# Shaping a minibinder against a Jeotgalibacillus phosphoesterase

Our target was a phosphoesterase from Jeotgalibacillus.

Target sequence: MKLLVVSDNHGDSAILAEVTERWRDHVDYMFHAGDSELPYESDVMNPFVKVRGNCDFDSAYPEDELVDCDGTKVFITHGHLYGIKSSLDRISYKGDELQADVIIFGHSHQLGAEMTDGRLFLNPGSIRLPRDRNEPTYAIVDLHERQVDIDFYTDKHEKLLSWNKAFNE

Starting binder: QRPEILQEFVDLFFEVRDEIEDEDYDAARATLEEMRAALNDSVRAILEASPQGPAIIDEVARMLRKMERIARQ

Computed backbone of the complex, before any changes:
Amino acid sequence: MKLLVVSDNHGDSAILAEVTERWRDHVDYMFHAGDSELPYESDVMNPFVKVRGNCDFDSAYPEDELVDCDGTKVFITHGHLYGIKSSLDRISYKGDELQADVIIFGHSHQLGAEMTDGRLFLNPGSIRLPRDRNEPTYAIVDLHERQVDIDFYTDKHEKLLSWNKAFNE
Amino acid sequence: QRPEILQEFVDLFFEVRDEIEDEDYDAARATLEEMRAALNDSVRAILEASPQGPAIIDEVARMLRKMERIARQ
Repeated sequence: MKLLVVSDNHGDSAILAEVTERWRDHVDYMFHAGDSELPYESDVMNPFVKVRGNCDFDSAYPEDELVDCDGTKVFITHGHLYGIKSSLDRISYKGDELQADVIIFGHSHQLGAEMTDGRLFLNPGSIRLPRDRNEPTYAIVDLHERQVDIDFYTDKHEKLLSWNKAFNE
Repeated sequence: QRPEILQEFVDLFFEVRDEIEDEDYDAARATLEEMRAALNDSVRAILEASPQGPAIIDEVARMLRKMERIARQ
């Protein structure tokens, strides 16, 4: 099962359209972790399961979403309500309450992946302005029964780096 | 890899974002002044030549408009 994960485009609709055109027919789910600064009801945003970031003022955006992706529970939130810039403790506690298998967030503009106690924590980075890298990014997540493979792509649609881990129970 | 002087400017930008989010507007203003003082002709040329420079300039402009709106409240 494949997920596309993007975040923090801060009003850049053209890059979201490029990502969608390239990947729509190759992924099962598309997620946007917030700070789109675009209307909730827009052609560019309609393909995404999407949440409100701290820079989004359209009240139609939900603060979080929990999606059942063929038996895998994916929790998505922007992260600003959980203090993710300071630690992952609060969002991890939320994952425990929801029995989430995957937690997707953004906000920090720092890409990352971590597997802890059988739960994946994923930040795709910013497709607009990364905090600690030159390259804006998004992520393609391949979820297998016993393994996760993540490829981070640049805004030029080139593979930047790969991450993989076995699910540990 | 990001050039060191560009990274230093980006660090200041994210510091301002953090300070505005924390409602520490005195700190945000001081950091914006530091950014302005650091923006000489050489830094400006590096930003304009950088693939990320236009995005940084746009986000600084958004922050300035946000600070102006906050000051009017």

Every structure and outcome here reflects a computer model's view of the interface, and none was measured in a lab.

## 1. E59->L

The first mutation was E59->L, in binder helix 4. The starting design had no reliable pose, so the glutamate had no contacts we could name. With that design as the baseline, the mutation raised predicted affinity and gave us a new lead. The leucine settled against target H10, R128 and L129, probably because a nonpolar side chain suited their ring and hydrocarbon surfaces.

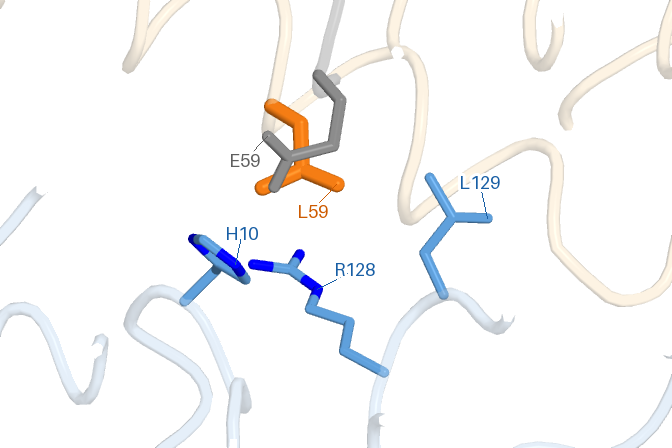
E59->L with target H10, R128 and L129, the old side chain in gray, the new in orange and the target residues in blue. Only one of the repeated predictions is pictured each time, with dashes for its possible hydrogen bonds; the discussion ignores those that don't recur across predictions.

## 2. I56->V

A turn away, binder I56 rested on target L129. For I56->V, the predicted binding verdict was neutral, and the current lead stayed. Valine still reached L129, so the missing carbon apparently mattered little, although some contacts elsewhere rearranged.

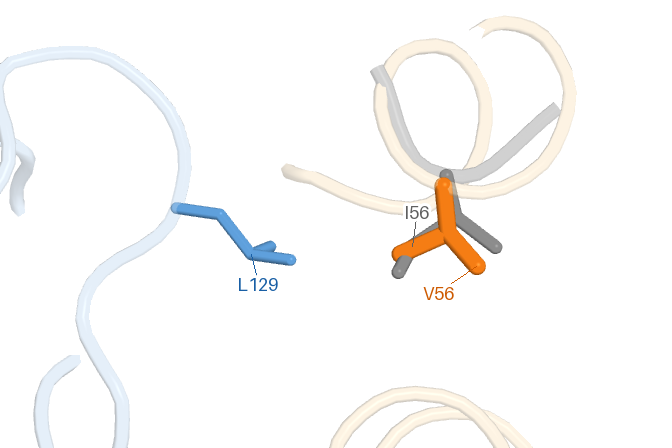
I56->V beside target L129.

## 3. D18->Y

Over in helix 1, binder D18 formed salt bridges with target K85 and R131. Introducing D18->Y sharply lowered predicted binding, and the mutant was dropped. It could not be placed with confidence, plausibly because a bulky, neutral ring could not replace the negative charge between two basic residues.

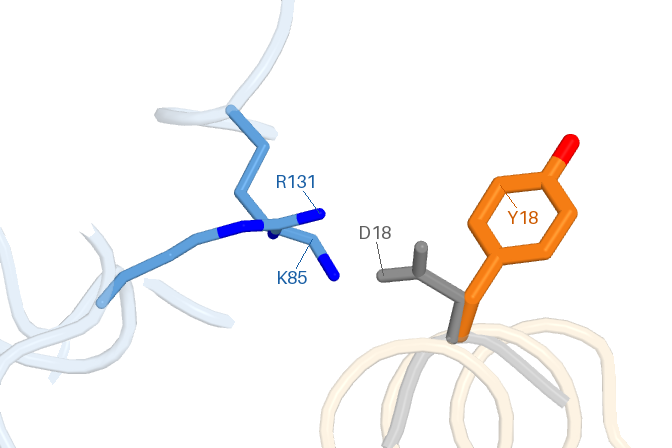
D18->Y laid onto the earlier design's pose, with target K85 and R131.

## 4. L59->D

Next, L59->D replaced the binder leucine lying against target H10, R128 and L129. This mutant showed a loss in predicted affinity, so leucine stayed. As with the original glutamate, there was no dependable pose, suggesting that an acid was a poor match for this patch.

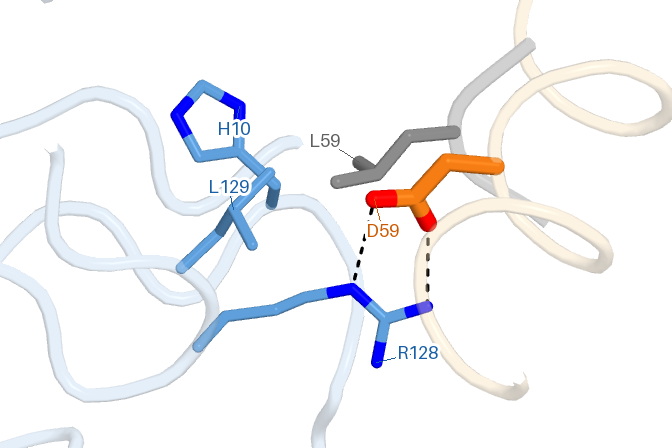
L59->D with target H10, R128 and L129.

## 5. K66->R

Farther along helix 4, binder K66 hydrogen-bonded to the backbone of target N54 and touched target F57. With K66->R, predicted binding went up, and this became the current lead. Arginine gave up the hydrogen bond but contacted both C55 and F57 on the target. Its flat guanidinium group may have offered a better packing surface while preserving the charge.

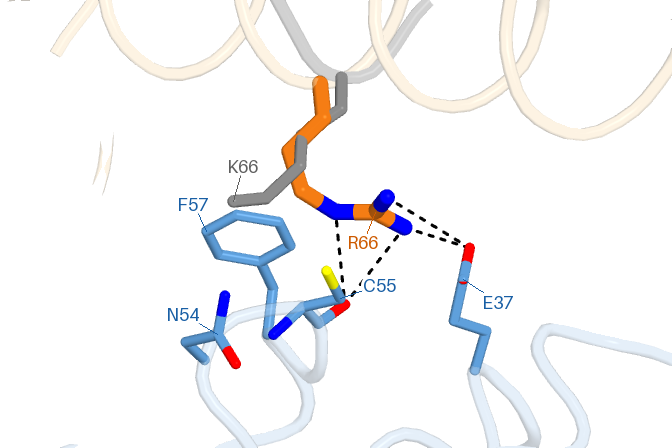
K66->R with target E37, N54, C55 and F57.

## 6. F14->Y and R17->V

Two helix 1 mutations came together, F14->Y and R17->V. Binder F14 nestled among target H109, L129, P130 and R131. Binder R17 hydrogen-bonded to target H10, H107 and H109 and paired with D35, though it sat near the positive K85.

Against the current lead, the pair greatly lowered predicted affinity and was discarded. No trustworthy pose emerged. Burying a hydroxyl or removing the arginine's polar network could each have been responsible.

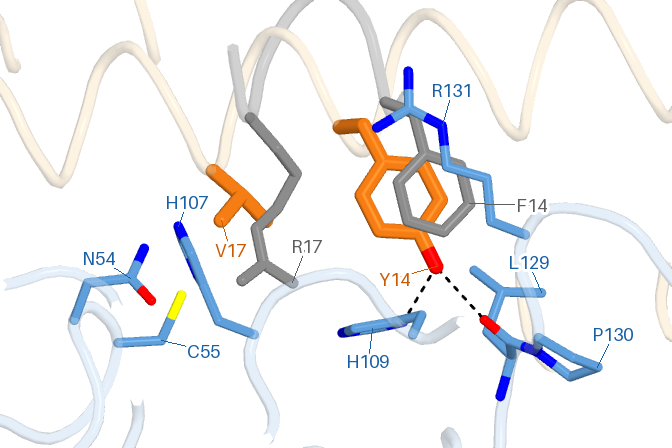
F14->Y and R17->V with target N54, C55, H107, H109, L129, P130 and R131.

## 7. R2->E and R66->Y

This mutant combined R2->E in helix 1 with R66->Y in helix 4. Binder R2 hydrogen-bonded to the target backbone at P130 and R133, while binder R66 leaned on target C55 and F57.

The computed verdict was strongly unfavorable, and neither mutation was kept. The binder lost its defined placement. Glutamate cannot donate hydrogen bonds to backbone carbonyls, which offered one explanation, but the tyrosine may also have fitted badly.

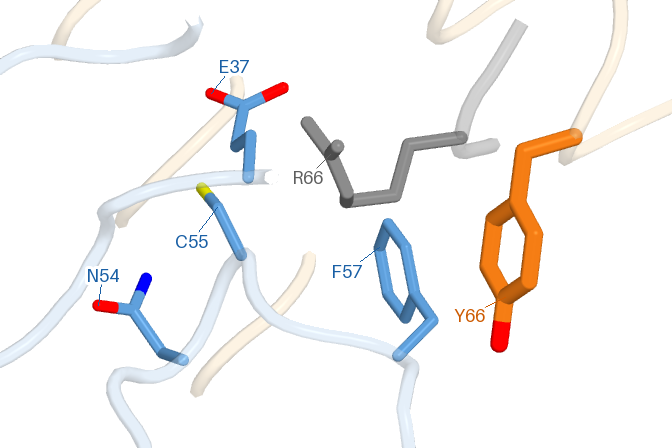
R66->Y with target E37, N54, C55 and F57.

## 8. Q52->L

Early in helix 4, binder Q52 touched target L129 and hydrogen-bonded to the backbone of target N134. Introducing Q52->L cut predicted binding severely, so the current lead stood. The pose became uncertain. Leucine's side chain cannot form hydrogen bonds, and this site seemed to need a suitable polar contact.

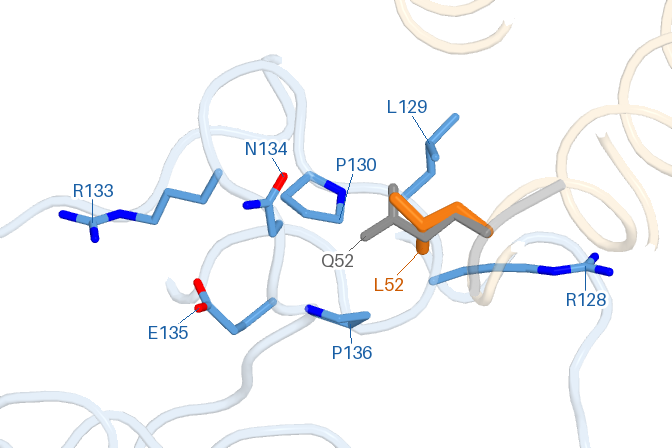
Q52->L laid onto the earlier design's pose, with target residues including L129, N134 and P136.

## 9. L59->K

In the current lead, binder L59 contacted target H10 and L129. The mutant L59->K showed a large loss in predicted affinity and was set aside, with no convincing pose. Repulsion from nearby target R128 may have contributed, but since both charges had now fared poorly, the simpler reading was a preference for nonpolar packing.

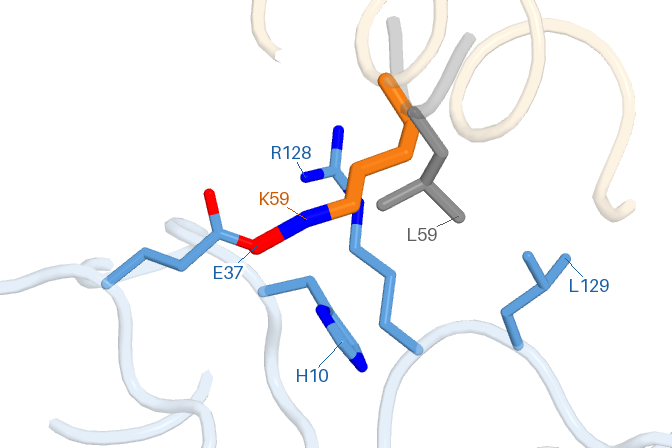
L59->K with target H10, E37, R128 and L129.

## 10. F13->W and R17->E

Back in helix 1, F13->W arrived with R17->E. Binder F13 lay on target L129, and binder R17 still engaged target H10, D35, H107 and H109. Predicted binding went up, and both mutations entered the current lead.

The tryptophan kept the L129 contact. The glutamate hydrogen-bonded to target H10 and H109, touched C55 and bonded to N54 through its own backbone, though it lay near the target's acidic D8 and D35. The larger ring or relief from target K85's repulsion may have helped. Evidently, arginine was not essential at position 17.

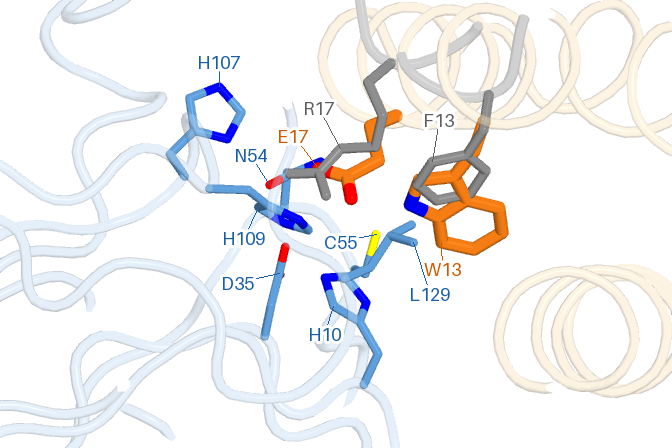
R17->E and F13->W with target H10, D35, N54, C55, H107, H109 and L129.

## 11. F14->R

Binder F14 now sat against target H109 and R131. Relative to the current lead, F14->R lowered predicted affinity drastically, and phenylalanine stayed. No reliable pose remained, perhaps because the mutation both removed an aromatic ring and brought a positive charge toward target R131.

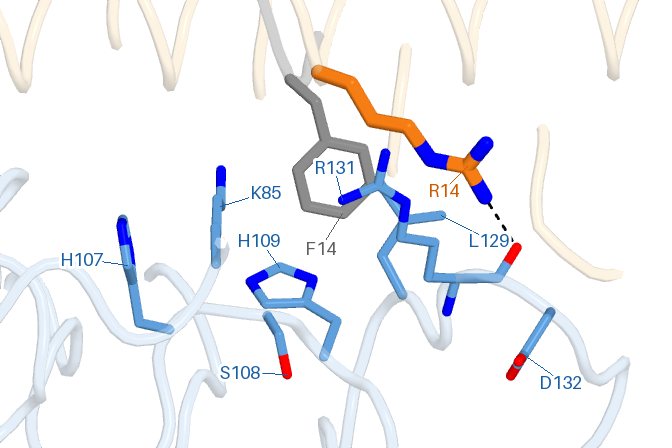
F14->R with target residues including K85, H109, L129 and R131.

## 12. E17->S and V60->Q

Then came E17->S with V60->Q. Binder E17 hydrogen-bonded to target H10 and H109 close to the acids D8 and D35, whereas binder V60, in helix 4, had no persistent target contact. The predicted verdict was favorable, making this the current lead.

Serine hydrogen-bonded to target N54 through both side chain and backbone, and the glutamine made no lasting contact. Removing a negative charge from an acidic neighborhood was the likelier explanation, though neither mutation was tried alone.

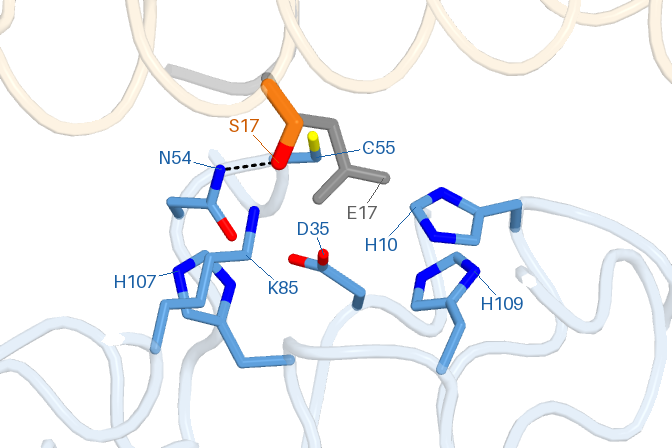
E17->S with target residues including H10, D35, N54 and H109.

## 13. F14->E and L59->W

Binder F14 contacted target H109 and R131, and binder L59 contacted target H10 and R128. Introducing F14->E with L59->W lowered predicted binding substantially, and neither was carried forward.

The glutamate formed a salt bridge with target R131 but lost H109. The tryptophan kept target H10 and hydrogen-bonded to E37, but lost R128. New polar bonds apparently did not repay the lost packing, although we could not apportion the damage.

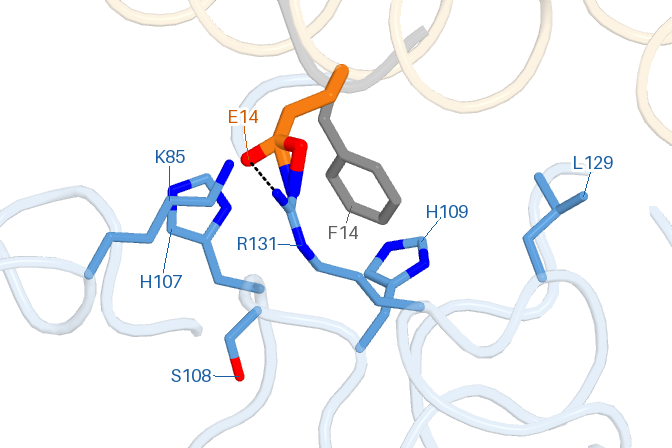
F14->E with target K85, H107, S108, H109, L129 and R131.

## 14. L6->F, V10->K, D26->A and Q52->R

Here we had L6->F and V10->K in helix 1, D26->A in helix 2 and Q52->R in helix 4. Binder L6 and D26 made no consistent target contact, and V10 only grazed target L129 and R131. Binder Q52 touched target L129 and N134, bonding to the latter's backbone. The mutant showed a gain in predicted affinity and became the current lead.

The pose shifted. Binder F6 reached target L129, while binder K10 lay along L129 and R131 and took over from binder R2 in bonding to the target backbone at P130 and R133. Binder R52 met target P136 and formed a salt bridge with D155. The alanine stayed out of contact. Any of the new interactions could have contributed.

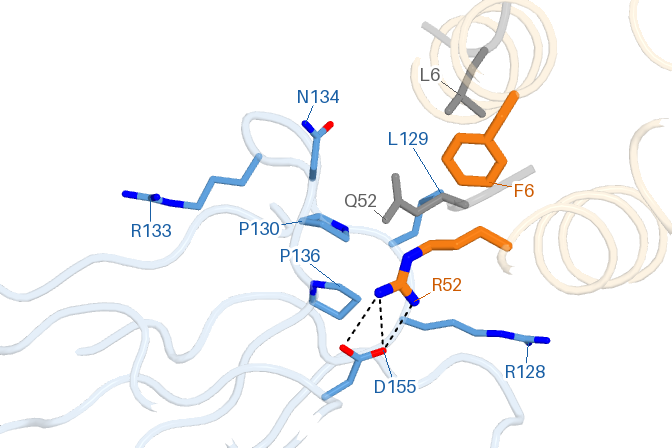
Q52->R and L6->F with target residues including L129, P136 and D155.

## 15. R52->H

The mutation R52->H replaced the binder arginine that engaged target P136 and D155. Predicted binding went down steeply, so arginine stayed. Histidine touched target P130, N134 and P136 and bonded to the N134 backbone, but the salt bridge vanished, and binder W13 lost target H10 and H109. Arginine's reach and charge probably helped hold this pose.

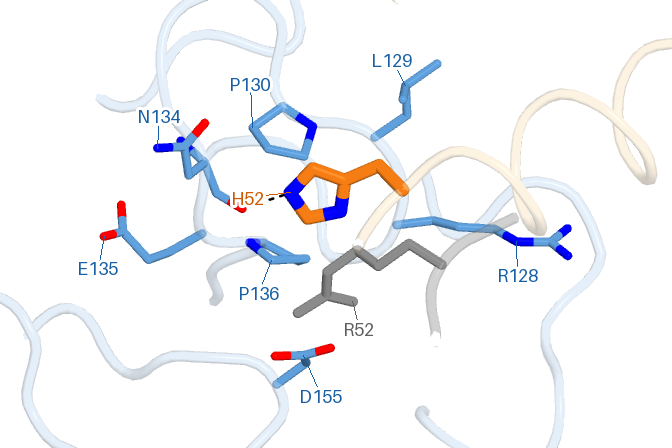
R52->H with target residues including P130, N134, P136 and D155.

## What this target wanted

The best design overall was mutant 14, with a confidently modelled interface and far better predicted binding than the start.

Final binder: QRPEIFQEFKDLWFEVSDEIEDEDYAAARATLEEMRAALNDSVRAILEASPRGPAIIDLQARMLRRMERIARQ

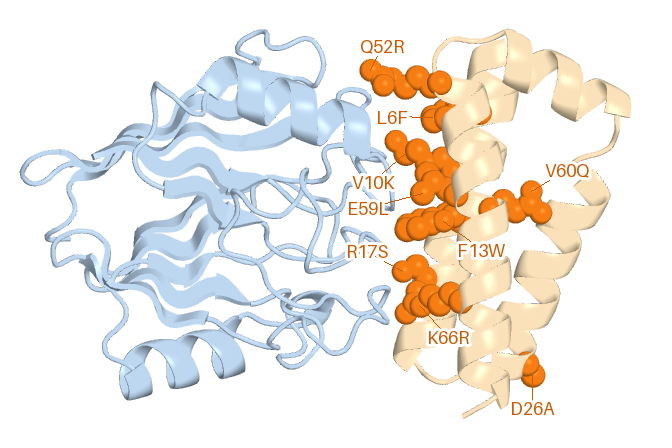
The final complex, with the target in pale blue, the binder in pale orange and side chains that differ from the start as orange spheres.

So what should we take away? The predictions favored a nonpolar center built from binder helices 1 and 4 around target L129, H10 and H109. It used aromatic rings at binder positions 6, 13 and 14, leucine at 59 and isoleucine at 56, where valine also served.

Around that center, they favored complementary charges: binder D18 and E21 toward target K85, with D18 also reaching R131, and binder R52, D58 and R62 toward target D155, R128 and E37, respectively. Binder K10 bonded to the target backbone, and binder R66 and R69 covered target F57. Several of these roles rested on modelled contacts without an isolating mutation.

The predictions disfavored charge at binder positions 14 and 59, tyrosine in place of the acid at 18, and leucine or histidine at 52. At 17, near target charges of both signs, a small, neutral, polar side chain looked most suitable, though that position only ever changed alongside another.